Interviewer: The target is a DUF951 domain-containing protein from Bacillota, possibly just one domain of it. Where does our nanobody sit?

Designer: Across several strands and the stretch leading into the target's tail. All structures and outcomes here are model predictions, and experiments might show something different.

Interviewer: The target sequence is: MKFHIGDVVEMKKKHPCGSFEWEIWRMGADFGIKCLGCGRKVMIPRSKFEKSVKKIVKCIQPEDLEKPADK

The starting nanobody is: QVQLAESGGGLVQAGGSLRLSCAASGRGFHILAMGWFRQAPGKERDFVAGIIWAGDSTYYADSVKGRFTITRDNYKNTLYLQMDSLKPEDTAVYYCKGIIYSTSRGSTYDVWGQGTLVTVSS

Folding the sequences together gives this model.
Amino acid sequence: MKFHIGDVVEMKKKHPCGSFEWEIWRMGADFGIKCLGCGRKVMIPRSKFEKSVKKIVKCIQPEDLEKPADK
Amino acid sequence: QVQLAESGGGLVQAGGSLRLSCAASGRGFHILAMGWFRQAPGKERDFVAGIIWAGDSTYYADSVKGRFTITRDNYKNTLYLQMDSLKPEDTAVYYCKGIIYSTSRGSTYDVWGQGTLVTVSS
């Protein structure tokens, strides 16, 4: 599974706020992720993050920024 | 719902500078990406510059590289466009676009501002 900064992922376990969805804001040996239910930012090791992810639910590509929205 | 409000447009002489702002407001949202587009009279809306919010990764149309700088203020939920070395062909209505995550819906959607006019005189 290949990740990018700006991706939204669904985690296997629910955050206490009730959300499963997180945004990646940093990649490397540690991942920075933000809960999209409450905005809480955390850092976790890459290996732990990769084991915790269920799926990527949104991948924002440069093309998404470079094209006007369909009318 | 999220609203985008552009400001900072106006009349400027060629070679001059302007700074555009786009403030995102509303409840229960996160910005995933934002960008600037422009539309000259009788033409289609063209991409100018964009930013992926989380990583601050920026992208520019070839026609503005080196002259325009896109930035953001995460605290204020505000996007900026610094426009330097302006040319008459930069004259257009500039629109802010946002790619937004709705907390209540758990999904993403696009939103547009109303536009701000930039006129560059020779």
């Amino acid at each position: 599974m290949k990740f990018h900064i700006g991706d939204v992922v669904e985690m296997k376990k629910k955050h206490p706020c009730g959300s499963f969805e997180w945004e990646i804001w940093r990649m490397g040996a540690d991942f920075g992720i933000k809960c999209l239910g409450c905005g809480r930012k955390v850092m976790i090791p890459r290996s732990k993050f990769e084991k915790s992810v269920k799926k990527i639910v949104k991948c924002i590509q440069p093309e998404d920024l470079e094209k006007p929205a369909d009318k | 719902q999220v609203q985008l409000a552009e400001s900072g447009g106006g009349l400027v002489q060629a070679g001059g500078s302007l700074r555009l702002s786009c403030a995102a407001s509303g409840r229960g949202f996160h910005i995933l990406a934002m960008g600037w587009f422009r539309q000259a009279p009788g033409k289609e809306r063209d991409f100018v510059a964009g930013i992926i919010w989380a990583g601050d990764s920026t992208y520019y149309a070839d026609s503005v590289k080196g002259r325009f700088t896109i930035t953001r203020d995460n605290y204020k939920n505000t996007l900026y466009l610094q426009m330097d070395s302006l040319k008459p062909e930069d004259t257009a209505v500039y629109y802010c676009k946002g790619i937004i995550y709705s907390t209540s819906r758990g999904s993403t959607y696009d939103v547009w501002g109303q536009g701000t006019l930039v006129t560059v005189s020779s």

Designer: Numbering is sequential along each chain, not an antibody scheme. Mutations are always in the binder, and each trial is compared with the incumbent, the best design so far.

Interviewer: We begin with Gly55 to Ser in CDR2 and Ile99 to Gln in CDR3. Gly55 grazes target Ile5 and Trp25, while Ile99 packs against target Asp64.

Designer: This ranks lower. Ser55 rests on target Ile5, but Gln99 only brushes the target, and binder Lys97 loses its hydrogen bond to the target's Asp64 backbone. The glutamine may be poorly compensated for that loss.

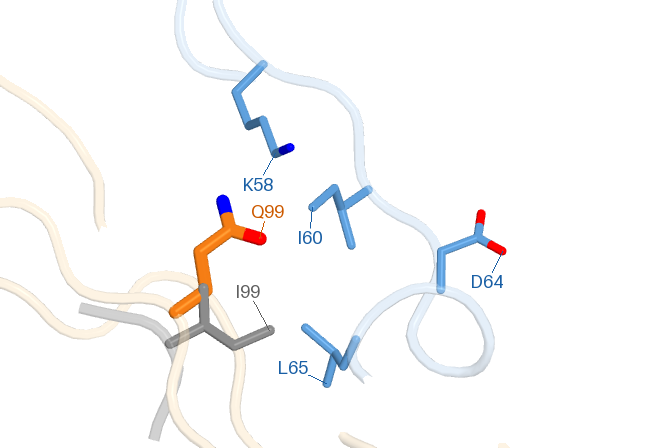
Ile99 to Gln near target Lys58, Ile60, Asp64 and Leu65, with the old side chain gray, the new one orange and target residues blue. In every panel, a dashed line is a polar contact in that particular model; a bond that most other predictions lack is treated as absent in the text.

Interviewer: What about Tyr101 to Thr with Asp110 to Glu, in CDR3? Tyr101 hydrogen-bonds to target Glu21 and lies against Leu36; Asp110 contacts target Ala69.

Designer: It scores far below the incumbent, with no reliable pose. Threonine lacks tyrosine's reach and ring, a plausible cost, though Glu110 may contribute.

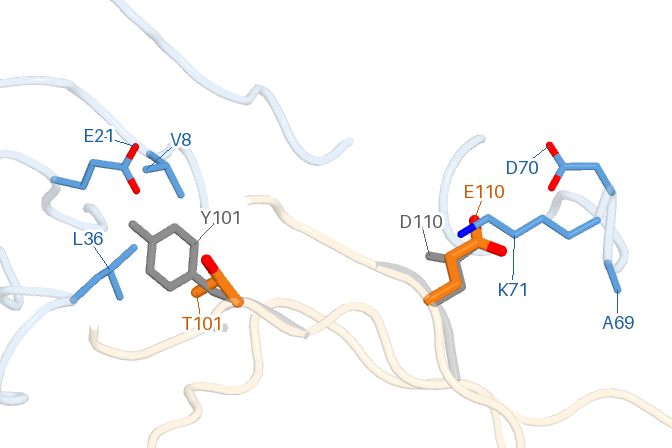
Tyr101 to Thr and Asp110 to Glu, with target Glu21, Leu36, Ala69 and Asp70.

Interviewer: Take Gly50 to Tyr in CDR2 and Gly106 to Asn in CDR3. These glycines skim target Leu65 and Glu21, respectively.

Designer: That is expected to be a weaker binder. Tyr50 packs on target Ile60 and Leu65, while Asn106 adds little. Binder Ala33, Lys97 and Ile99 lose contacts, suggesting the ring crowds its neighbours.

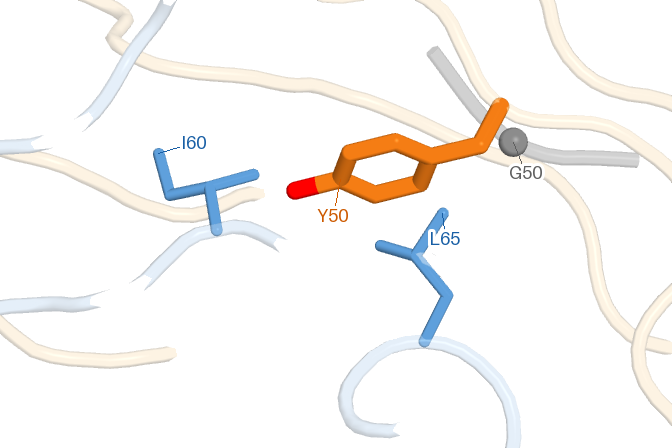
Gly50 to Tyr beside target Ile60 and Leu65.

Interviewer: And Leu32 to Arg in CDR1, plus Gly55 to Ser? Leu32 sits against target Val8 and Ile60.

Designer: The pair ranks lower. Arg32 keeps that packing and hydrogen-bonds to the target backbone at Gly6 and Lys58, and Ser55 meets target Ile5. However, binder Ala33 and Tyr59 leave target Leu65, and binder Thr108 leaves target Lys58, perhaps outweighing the gains.

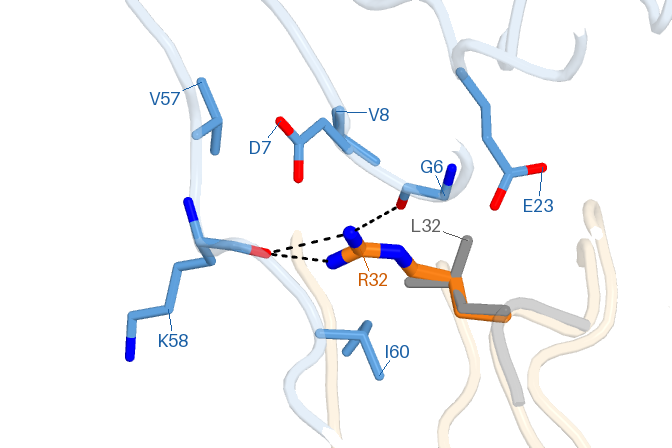
Leu32 to Arg among target Gly6, Val8, Lys58 and Ile60.

Interviewer: How do Met34 to Leu in CDR1 and Ala54 to Tyr in CDR2 fare? Met34 hardly reaches target Leu65; Ala54 nestles against target Glu23 and Trp25.

Designer: They rank much lower, and the docking is uncertain. Tyrosine may not fit alanine's space, or Leu34 may disturb the nanobody's core.

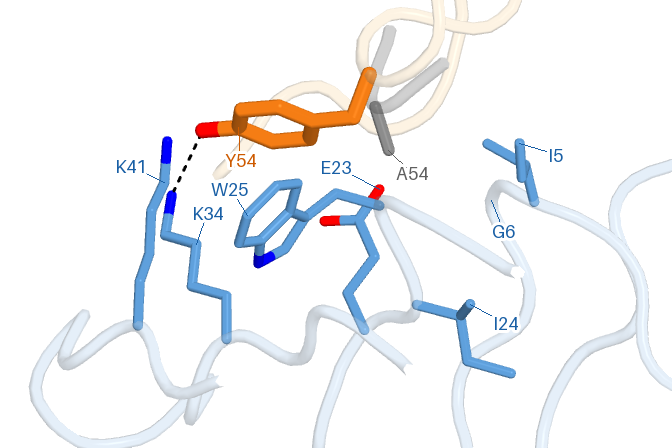
Ala54 to Tyr near target Glu23 and Trp25.

Interviewer: Suppose Leu32 to Phe accompanies Gly50 to Met, at the spots facing target Val8, Ile60 and Leu65.

Designer: We expect a much weaker binder, and no pose is convincing. Both mutations add bulk, so crowding could outweigh their hydrophobic appeal.

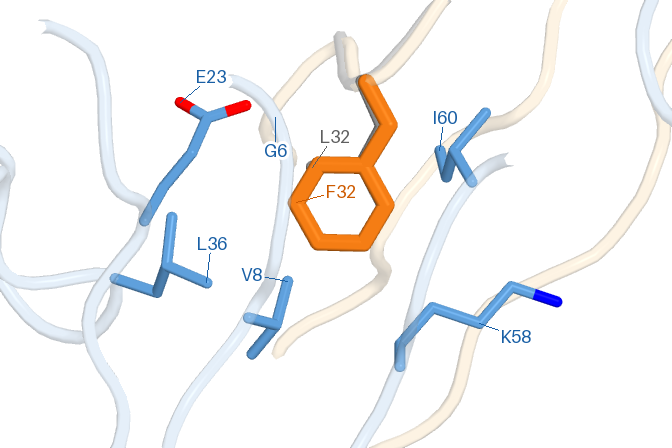
Leu32 to Phe laid onto the incumbent's pose, near target Val8 and Ile60.

Interviewer: What of Ile31 to Arg in CDR1, with Ala54 to Gly? Ile31 just grazes target Glu23, which Ala54 packs against.

Designer: This falls far below the incumbent in score, without a dependable pose. Glycine removes a packing methyl and loosens the loop, which might matter, but Arg31's part is unknown.

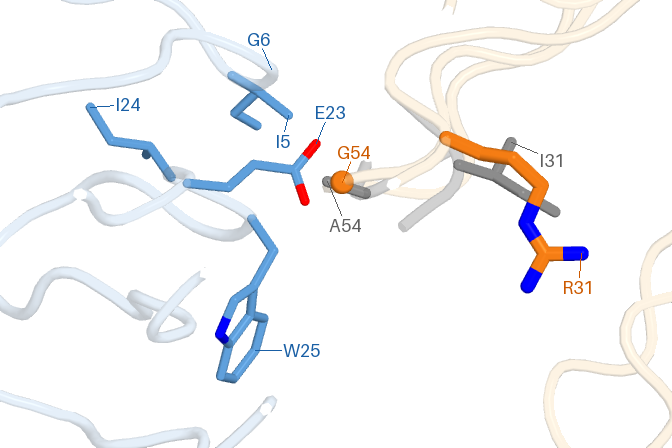
Ala54 to Gly and Ile31 to Arg, near target Glu23 and Trp25.

Interviewer: Then Ile31 to Glu and Gly106 to Glu, where the originals lightly touch target Glu23 and Glu21?

Designer: It ranks lower, and its placement is unclear. Each new acid could face a target acid, so repulsion is a reasonable guess.

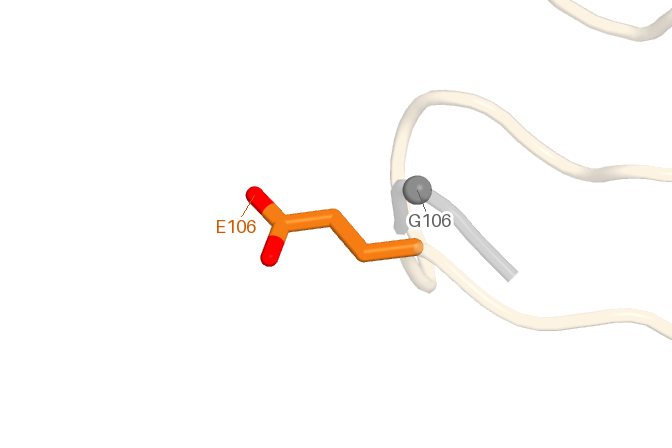
Gly106 to Glu laid onto the incumbent's pose, with no target residue close enough to draw.

Interviewer: Consider Ala33 to Arg in CDR1 and Tyr59 to Lys in CDR2. Both originals contact target Leu65, and Tyr59 also covers target Pro62.

Designer: A weaker binder is expected. Arg33 hydrogen-bonds to the target backbone at Ile60 and Gln61, and Lys59 forms a salt bridge with target Glu66. Those bonds may not repay the lost ring packing, or the contacts lost by binder Lys97 and Trp112.

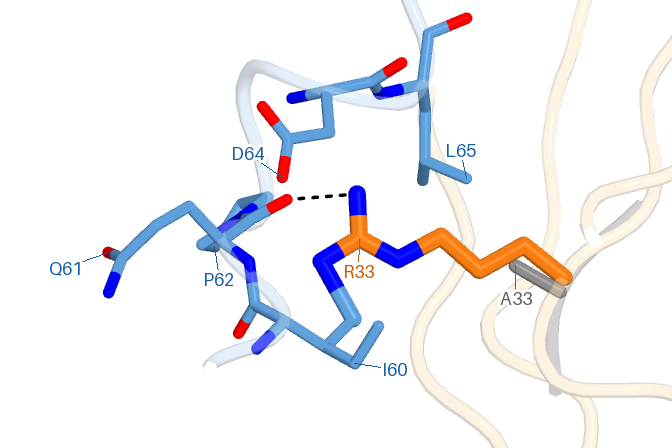
Ala33 to Arg beside target Ile60, Gln61 and Leu65.

Interviewer: And Gly55 to Asp, near target Ile5, with Tyr59 to Arg, over target Pro62 and Leu65?

Designer: That scores below the incumbent. Asp55 packs on target Ile5. Arg59 keeps target Pro62 and pairs with Glu66, but gives up Leu65, while binder Ala33, Lys97 and Ile99 lose contacts. An exposed salt bridge may be worth less than hydrophobic cover.

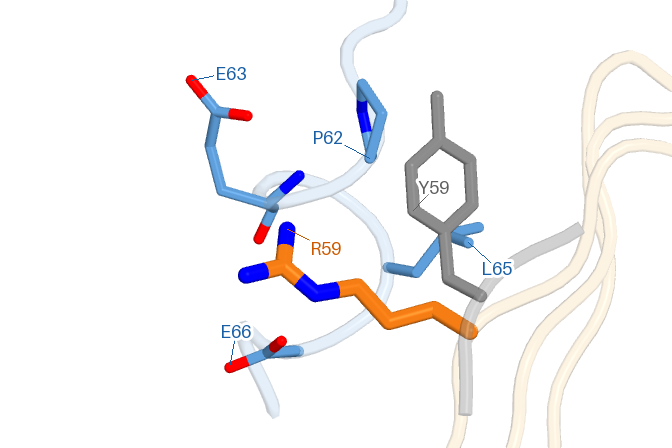
Tyr59 to Arg near target Pro62, Leu65 and Glu66.

Interviewer: What happens with Tyr59 to Thr and Tyr101 to Glu? That replaces the rings on target Pro62 and Leu65, and on target Glu21 and Leu36.

Designer: The design ranks lower, and the pose shifts. Thr59 hydrogen-bonds to target Glu63, while Glu101 lands on target Trp25, close to the like-charged Glu23. The tyrosines probably help hold the original orientation.

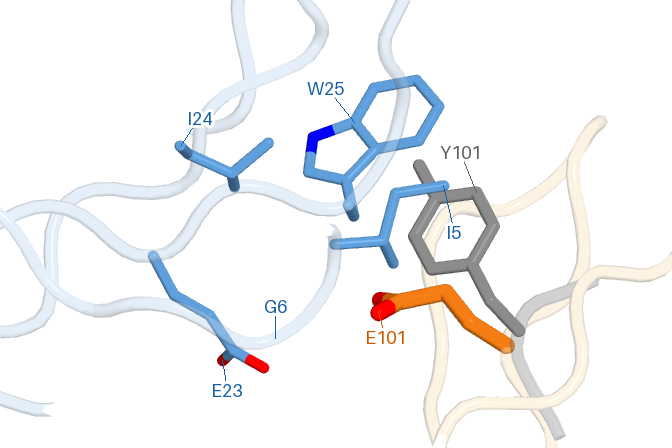
Tyr101 to Glu near target Glu23 and Trp25, with the old binder laid onto the new pose.

Interviewer: How about Ile99 to Gln with Thr103 to Tyr, both in CDR3? Ile99 rests on target Asp64; Thr103 skims target Leu36 and Gly37.

Designer: This is expected to be a stronger binder and becomes the incumbent. Gln99 hydrogen-bonds to the target backbone at Lys58 and Ile60, and Tyr103 packs on target Glu21 and Leu36. Binder His30 gains a bond to target Glu23, and binder Leu32 trades target Val8 and Ile60 for Cys59. Gln99 lacked these bonds in the first trial, so its value probably depends on its companions.

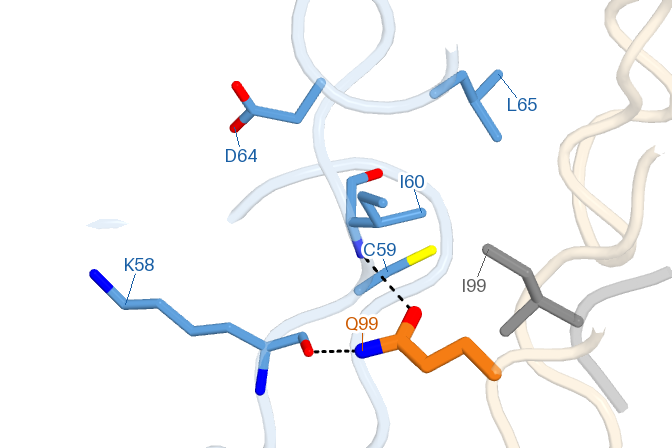
Ile99 to Gln beside target Lys58, Cys59 and Ile60.

Interviewer: From there, His30 to Phe and Leu32 to Ile, in CDR1? His30 bonds to target Glu23 and touches Leu36; Leu32 contacts target Cys59.

Designer: The ranking is far lower, with no trustworthy pose. Phenylalanine cannot make histidine's hydrogen bond, and isoleucine's branching may fit poorly.

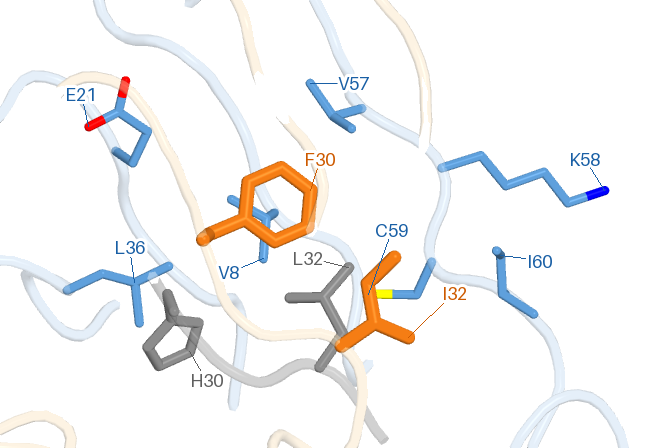
His30 to Phe and Leu32 to Ile, near target Leu36 and Cys59.

Interviewer: And Ala54 to Asn with Gly106 to Asp? Ala54 packs on target Glu23, and Gly106's backbone now hydrogen-bonds to target Lys55.

Designer: They score well below the incumbent, leaving the pose unresolved. Position 54 may need alanine's exact size, or the CDR3 loop may need glycine's flexibility.

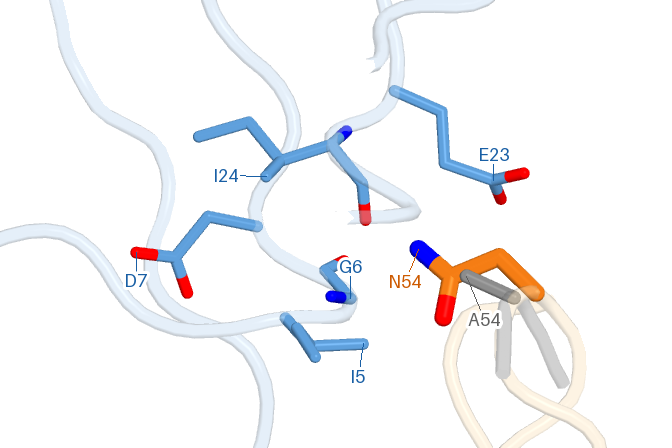
Ala54 to Asn laid onto the incumbent's pose, near target Ile5 and Glu23.

Interviewer: What about Gly55 to Ser with Thr108 to Ser in CDR3? Gly55 grazes target Ile5, and Thr108 brushes target Val57 and Lys58.

Designer: It ranks higher, so both mutations join the incumbent. The serines touch those same residues just as lightly, and binder Leu32 regains target Val8. The contacts don't really explain the gain.

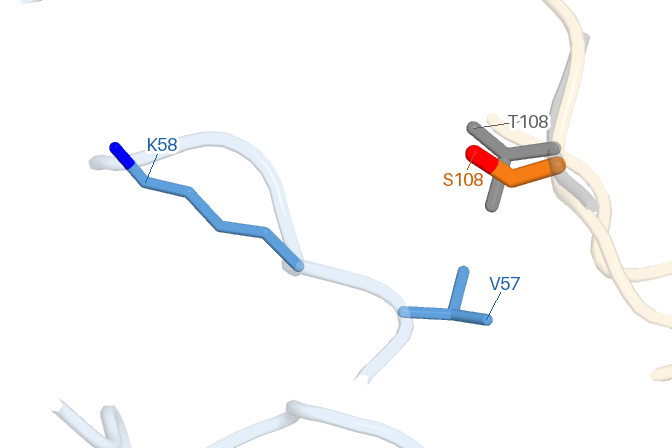
Thr108 to Ser beside target Val57 and Lys58.

Interviewer: And Leu32 to Glu with Tyr103 to Phe? Leu32 lies on target Val8 and Cys59, Tyr103 on target Glu21 and Leu36.

Designer: That is expected to be a far weaker binder, with no credible pose. Burying a charge against hydrophobic residues is probably costly, though the missing hydroxyl could matter too.

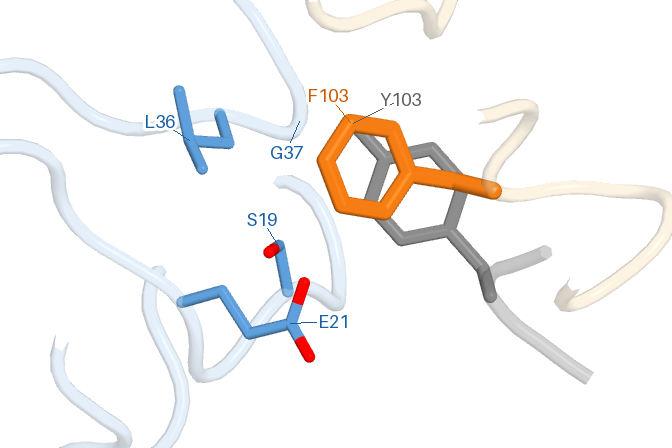
Tyr103 to Phe near target Glu21 and Leu36.

Interviewer: Which design is best overall?

Designer: The one carrying Gly55 to Ser, Ile99 to Gln, Thr103 to Tyr and Thr108 to Ser. It ranks far higher than the start, with moderate confidence in its predicted interface.

Its sequence is: QVQLAESGGGLVQAGGSLRLSCAASGRGFHILAMGWFRQAPGKERDFVAGIIWASDSTYYADSVKGRFTITRDNYKNTLYLQMDSLKPEDTAVYYCKGQIYSYSRGSSYDVWGQGTLVTVSS

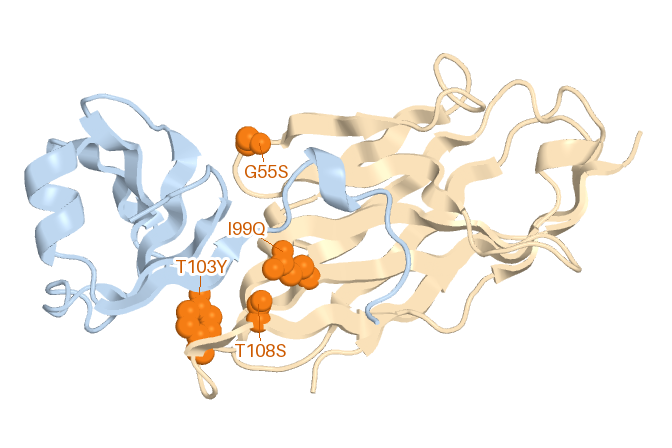
The final complex, with the target pale blue, the binder pale orange and the changed side chains as orange spheres.

Interviewer: So what does this target want?

Designer: The predictions favor aromatic cover with well-placed hydrogen bonds. Binder Tyr101 and Tyr103 cover target Glu21 and Leu36, binder Gln99 bonds to the target backbone at Lys58 and Ile60, and binder His30 bonds to target Glu23. Binder Leu32 suits target Val8 and Cys59, and binder Tyr59 suits target Pro62 and Leu65, while framework Phe37, Phe47 and Trp112 cradle the target from Leu65 to Pro68.

They also favor keeping binder Gly50, Ala54 and Gly106, and avoiding extra bulk or charge at binder position 32, acids facing target Glu21 and Glu23, and salt bridges bought with ring packing. Since every mutation comes paired, these individual preferences remain inferences.